Antibody variants against a HicA family toxin

A tyrosine sits in a loop of the target, a HicA family toxin from a type II toxin-antitoxin system, offering a broad aromatic ring to a binder. The same site includes nonpolar side chains, a proline-aspartate loop and several arginines. Here we compare variants of an antibody Fv against that surface. The structures and binding effects are all computed rather than measured, and may be mistaken.

Target sequence: MPYKVKVIEKVLTSLGFEKTKKKCAHARWRHPDGRGTTVPNHGCNEIGTGLFRKILKDIYITEDDFHNLI

Starting Fv: VH: EVQLVQSGAEVKKPGASVKVSCKASGYTFTAYRIHWVRQAPGQGLEWIGGILPFSDVTFYRRKFQGRVTMTADTSTSTVYMELSSLRSEDTAVYYCARPGTTEGGFLYWGQGTLVTVSS VL: DVQVTQSPSSLSASVGDRVTITCRSSESAIDEDGYNALSWYLHKPGKAPQLLIYEASNRLSGVPDRFSGSGSGTDFTLTISSLQPEDFATYYCQQDINMLSTFGQGTKVEIK

In silico complex, binder last:
Amino acid sequence: MPYKVKVIEKVLTSLGFEKTKKKCAHARWRHPDGRGTTVPNHGCNEIGTGLFRKILKDIYITEDDFHNLI
Amino acid sequence: EVQLVQSGAEVKKPGASVKVSCKASGYTFTAYRIHWVRQAPGQGLEWIGGILPFSDVTFYRRKFQGRVTMTADTSTSTVYMELSSLRSEDTAVYYCARPGTTEGGFLYWGQGTLVTVSS
Amino acid sequence: DVQVTQSPSSLSASVGDRVTITCRSSESAIDEDGYNALSWYLHKPGKAPQLLIYEASNRLSGVPDRFSGSGSGTDFTLTISSLQPEDFATYYCQQDINMLSTFGQGTKVEIK
């Protein structure tokens, strides 16, 4: 279940998201179709389960969808 | 080059259904939402809904809920819009559209499909 | 449902005129990042709509600089500084909110 930030960023890029605004420890990722989510900046850090599920909800994919992209 | 190519014109009777296709090329099909927009004669543009082709999640305008179904076939890079229980006021040109790669508006449009509903 | 109203519904103008079209929404277009999810289109009969402006004020590459967009929140304006013969068309604003999209009713710009 715990995924590194780099894995999340790779999936977001493959789905057409772009990193837009960087704040302190987090970056905003946006899609031109109106979707967006917030991801920690440190690529080697792992994301907790709660944040991971929020990211998937924000981008309208399931955990199985995510797994199939990695 | 991004292209959206739609199926040909349709003539239908009231109460029937129509299924319009939109074949995409020139980009990663699953990365971008496809929208459907129509224009009836003498009327403005009307958004019907959209689909996220990767996850099959759909968003419909309330007035079309229950009559519209949007689907995607990733193997052919094609989106379909089916409208059922057709009425004469559903006569319109139907467009598929995609947002720009970085632009938020609908940058790429299909050529349009005329659907005529008449008795 | 979000309601988007354009003003005027139609207007008559001559080549060289300054044209102003307004767009008002029942809900704010500002997203989580402070951008206005509001676009402007030009539409001519028999052709697909053409994107002119996105995010309220960003002119799409290749769109002449006589087109400009302004405004924020619920009130937006498209301005054509010097109308050209090819600009006689119907113009639409469009707002995105919560993954739903709404077009204004359109503004027809006709030759005087």

HC and LC mark the antibody's heavy and light chains, numbered sequentially along each rather than by an antibody scheme. Each trial makes a mutation in the current lead, the best design so far.

The first trial is HC F59N: a far worse predicted binder. In the starting design, this CDR-H2 phenylalanine rests against target Y60. The variant gives no reliable pose, so its contacts are unknown, but a small polar amide is plausibly a poor substitute for a ring beside tyrosine. The phenylalanine stays.

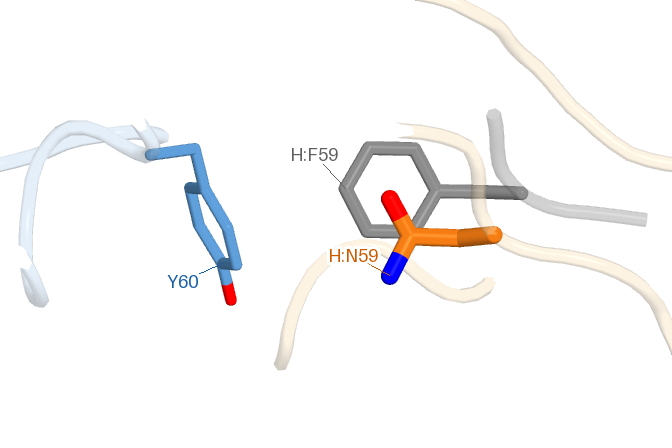
HC F59N beside target Y60, with the old side chain gray, the new one orange and the target blue. Dashes in these pictures mark polar contacts in a single prediction; some don't hold up in repeat predictions, and the text doesn't count them.

Basically, HC G104K pushes predicted binding upward. The CDR-H3 glycine only grazes target P32, while lysine lies against it. Elsewhere, LC M99 gains contact with target G34, and LC E32 loses its packing against target R28. The added contact may outweigh the cost of placing a positive charge near target R30. This variant becomes the current lead.

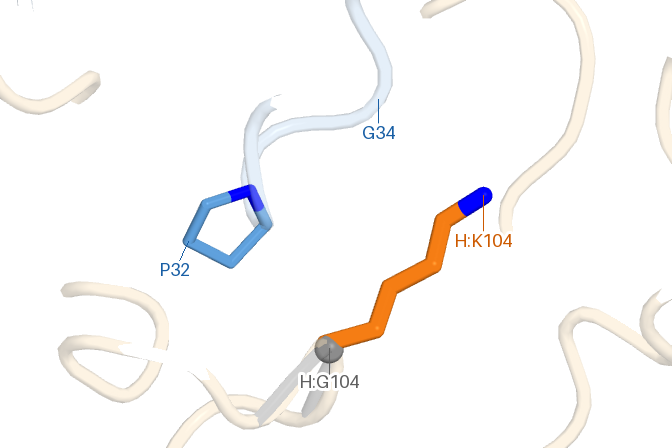
HC G104K with target P32 and G34.

Per the model, HC Y32L probably lowers affinity for the target. Both tyrosine and leucine touch target H31 from this CDR-H1 position. Next door, HC R33 gains a backbone hydrogen bond to target D33, but HC A31 loses contact with target L15. The flat ring may position the loop better than a branched side chain does, and the current lead keeps it.

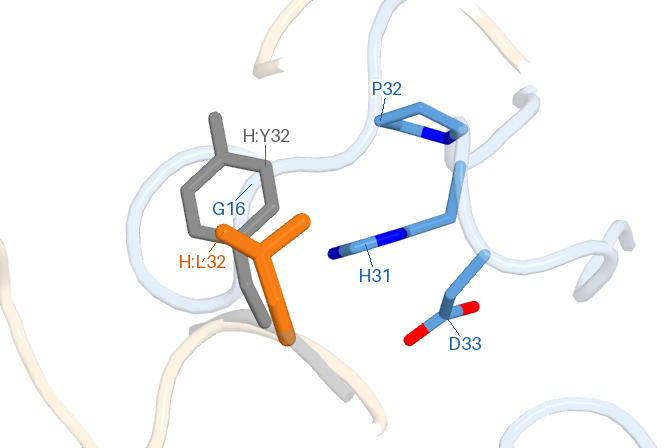
HC Y32L with target G16, H31, P32 and D33.

Following HC P99N, modelled binding to the target is enhanced. Asparagine preserves this CDR-H3 position's contacts with target P32 and D33 and adds a hydrogen bond to the P32 backbone, which proline cannot donate. Backbone hydrogen bonds also appear from HC A31 to target R35 and from HC R33 to target D33. This fuller network likely explains the gain, and the mutation carries forward.

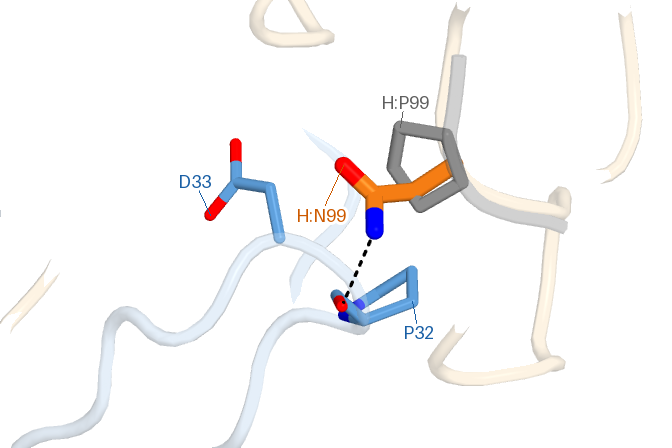
HC P99N with target P32 and D33.

LC E32S: no real change in predicted binding. The CDR-L1 glutamate forms a salt bridge with target R28, and serine replaces it with a hydrogen bond to the same arginine. A neutral polar partner seems sufficient, perhaps because LC D33 also supplies negative charge there. The current lead retains glutamate.

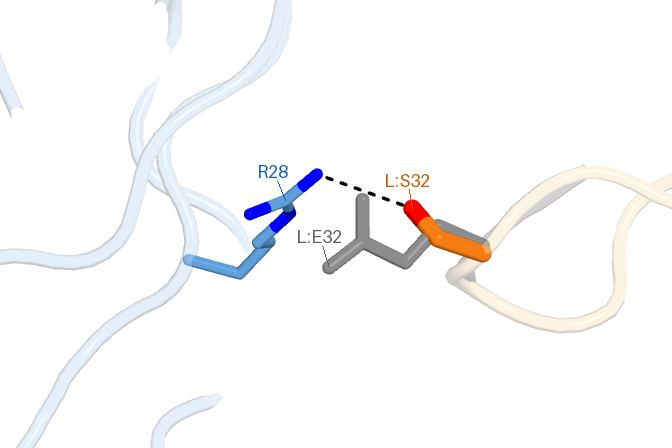
LC E32S with target R28.

Basically, HC K104G leaves computed binding about where it is. Returning to glycine removes the positive charge near target R30 and leaves a faint touch on target P32. HC R33 gains a salt bridge to target D33, while the hydrogen bonds that arrived with HC N99 disappear. These changes may offset one another, and lysine remains in the current lead.

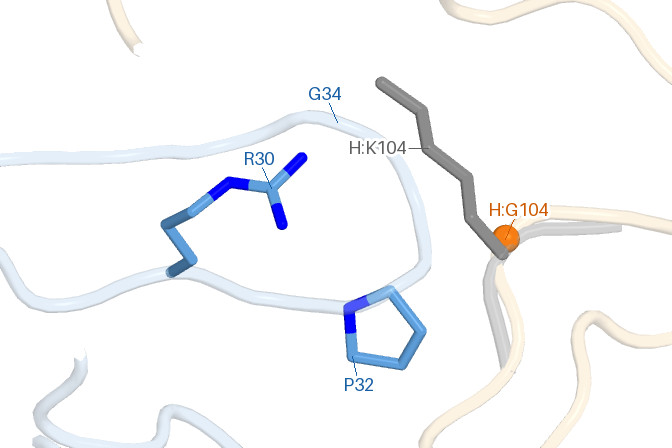
HC K104G with target R30, P32 and G34.

Per the model, HC T30I probably boosts affinity for the target. Threonine at this CDR-H1 position just brushes target L15, and isoleucine brushes both L15 and L69. A more hydrophobic side chain may suit these helical leucines, although such light contacts do not fully explain the gain. Isoleucine joins the current lead.

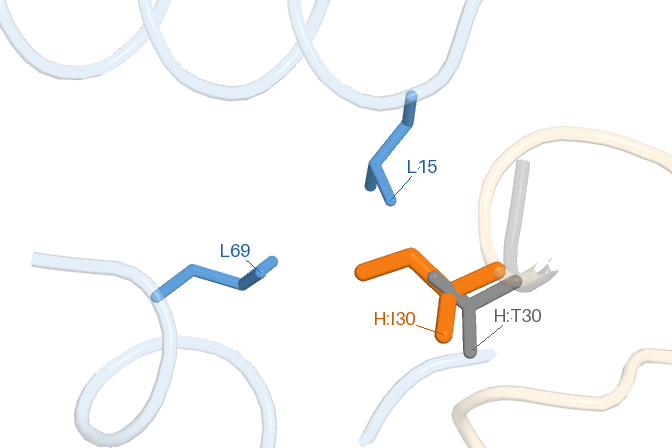
HC T30I with target L15 and L69.

Following HC K104G, now with HC I30 in place, predicted binding is essentially unaltered. Glycine gives up most of lysine's contact with target P32, but also removes the like charge beside target R30. Lysine stays, though its earlier advantage is not evident in this background, and the contacts do not clearly say why.

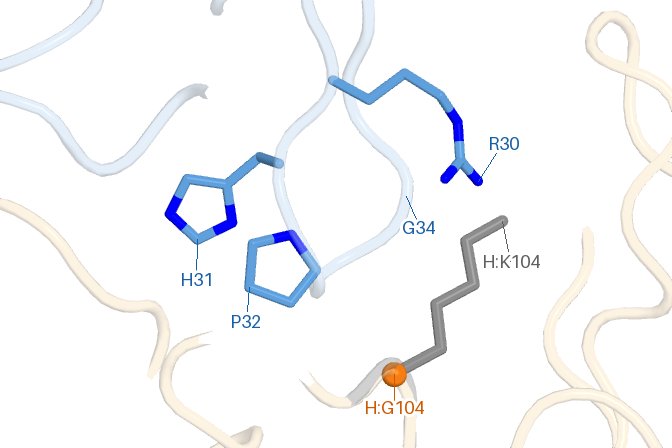
HC K104G with target R30, H31, P32 and G34.

HC G100E: a much worse binder, by prediction. Glycine and glutamate both make only glancing contact with target P32, so the contacts do not explain the drop. CDR-H3 may need glycine's backbone freedom here, or may lack room for a charged side chain. The mutation is dropped.

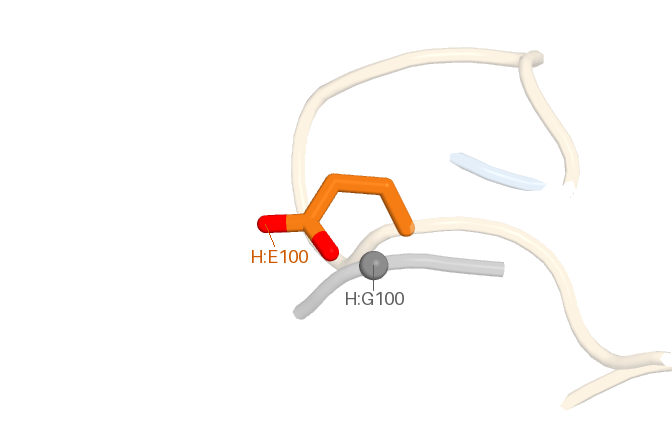
HC G100E, with no target residue near enough to be drawn.

Basically, HC L52A pushes predicted binding sharply downward. The CDR-H2 leucine nestles against target R35 and Y60, whereas alanine makes no lasting contact. Its neighbors change too: HC F54 trades target D65 and L69 for Y60, and HC S55 loses target I61. Leucine's bulk appears both to fill space and to keep the loop seated, and the current lead retains it.

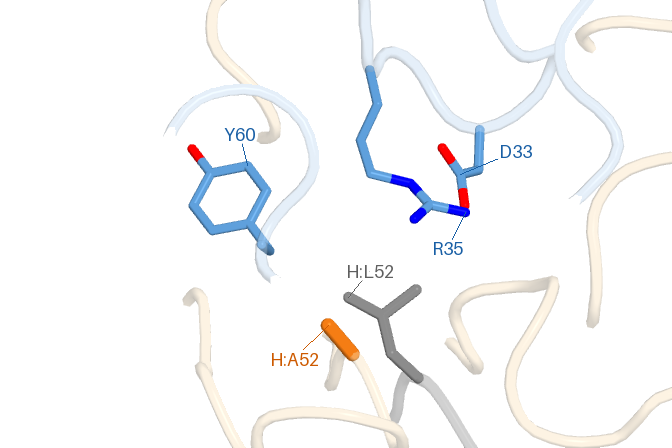
HC L52A with target D33, R35 and Y60.

Per the model, HC N99W probably lowers affinity by a wide margin. Tryptophan still touches target P32 and hydrogen bonds to its backbone, but loses target D33. HC R33 exchanges its packing against that aspartate for a salt bridge, and LC D33 loses a backbone hydrogen bond to target K21 and its packing against target R28. The large ring seems to disturb the fit of both chains. Asparagine stays.

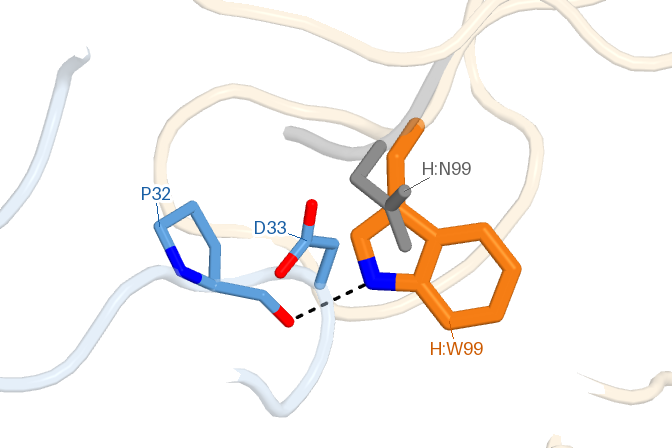
HC N99W with target P32 and D33.

Following LC E55I, computed binding to the target is about the same. The CDR-L2 glutamate forms a salt bridge with target R30, while isoleucine finds no consistent partner. Elsewhere, HC F54 picks up target L15. The bridge may be dispensable because LC D31 and LC D33 also pair with that arginine. The current lead is unchanged.

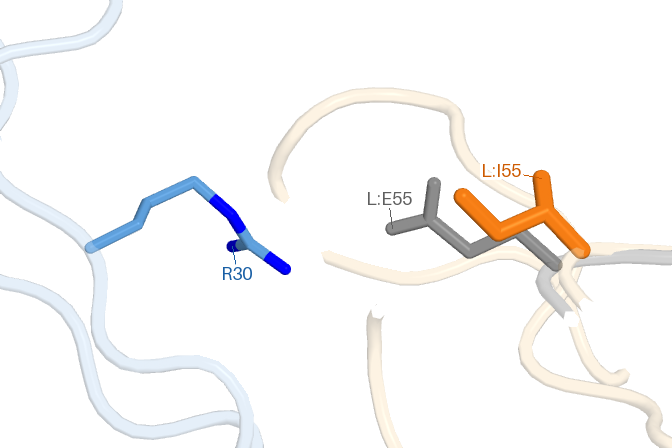
LC E55I with target R30.

HC R33A: a worse binder in the model. The CDR-H1 arginine lies along target D33 and hydrogen bonds to its backbone, while alanine hardly reaches it. HC Y32 gains contact with target P32, LC M99 gains target D33, and the charge of HC K104 is no longer close to target R30. These shifts apparently cannot replace arginine's reach and hydrogen bonding, so it stays.

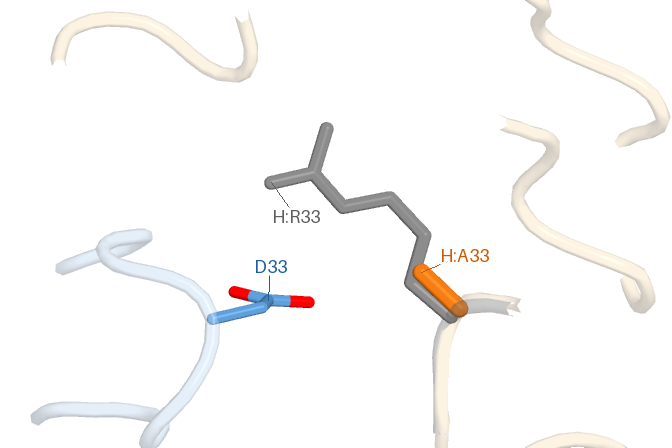
HC R33A with target D33.

Basically, HC F54L moves expected binding upward. The CDR-H2 phenylalanine contacts target I61, D65 and L69. Leucine keeps I61 and D65 and meets target L15 in place of L69, while HC S55 loses its contact with I61. A smaller, branched hydrophobic side chain may fit this largely nonpolar patch better than a rigid ring. The variant becomes the current lead.

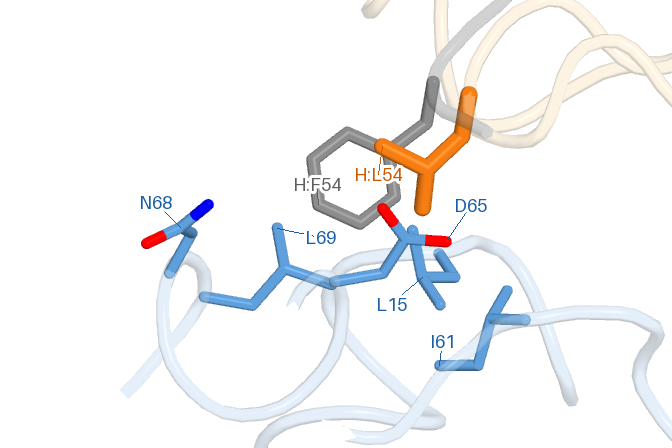
HC F54L with target L15, I61, D65, N68 and L69.

Per the model, HC K104R probably does little to affinity. Arginine leans on target G34 where lysine leans on target P32, and both put positive charge near target R30. HC R33 loses a backbone hydrogen bond to target D33, and LC M99 loses target G34. The swap seems to rearrange contacts without net benefit, and lysine is kept.

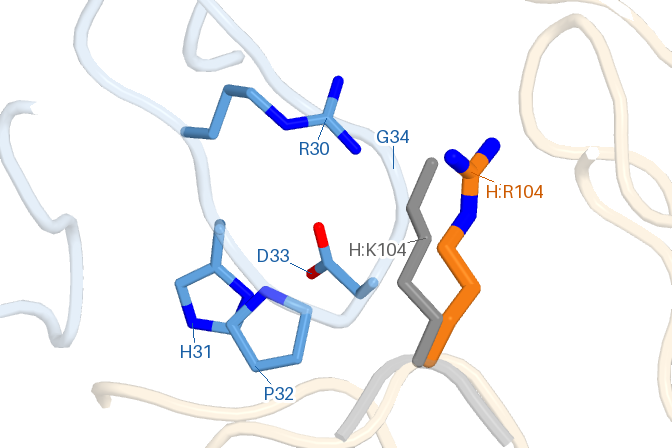
HC K104R with target R30, H31, P32, D33 and G34.

The best design of the series carries HC T30I, F54L, P99N and G104K, with the LC unchanged. It is predicted to bind far better than the start, and its interface is modelled with confidence.

Final Fv: VH: EVQLVQSGAEVKKPGASVKVSCKASGYTFIAYRIHWVRQAPGQGLEWIGGILPLSDVTFYRRKFQGRVTMTADTSTSTVYMELSSLRSEDTAVYYCARNGTTEKGFLYWGQGTLVTVSS VL: DVQVTQSPSSLSASVGDRVTITCRSSESAIDEDGYNALSWYLHKPGKAPQLLIYEASNRLSGVPDRFSGSGSGTDFTLTISSLQPEDFATYYCQQDINMLSTFGQGTKVEIK

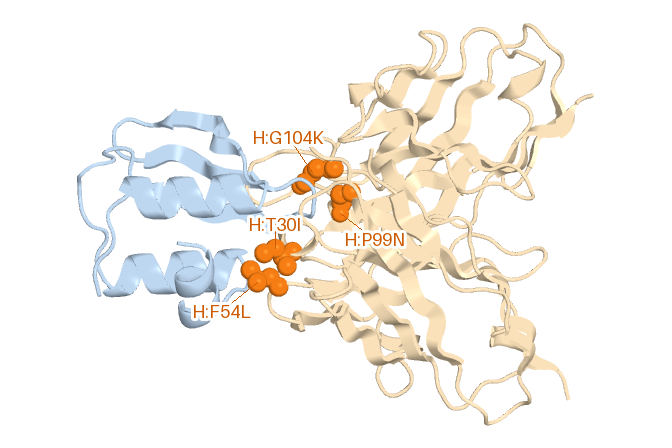
The whole final complex, with the target pale blue, the binder pale orange and side chains that differ from the start as orange spheres.

Against this target, the predictions favor a hydrophobic CDR-H2 face around target Y60, with an aromatic ring at HC 59 and leucine's bulk at HC 52. Near target L15, they prefer branched nonpolar side chains: leucine at HC 54 and isoleucine at HC 30. Along target H31 to D33, they favor tyrosine at HC 32 and side chains that both fit and hydrogen bond to the target backbone, namely arginine at HC 33 and asparagine at HC 99.

There is more freedom around target R28 and R30. Acidic LC residues face them, but either LC E32 or LC E55 can individually give up its charge at little predicted cost. At HC 104, lysine helps in the starting background, while glycine and arginine do about as well in later ones. The changes the predictions most strongly discourage are putting small side chains at HC 52 or HC 59, a bulky ring at HC 99, or glutamate in place of the glycine at HC 100.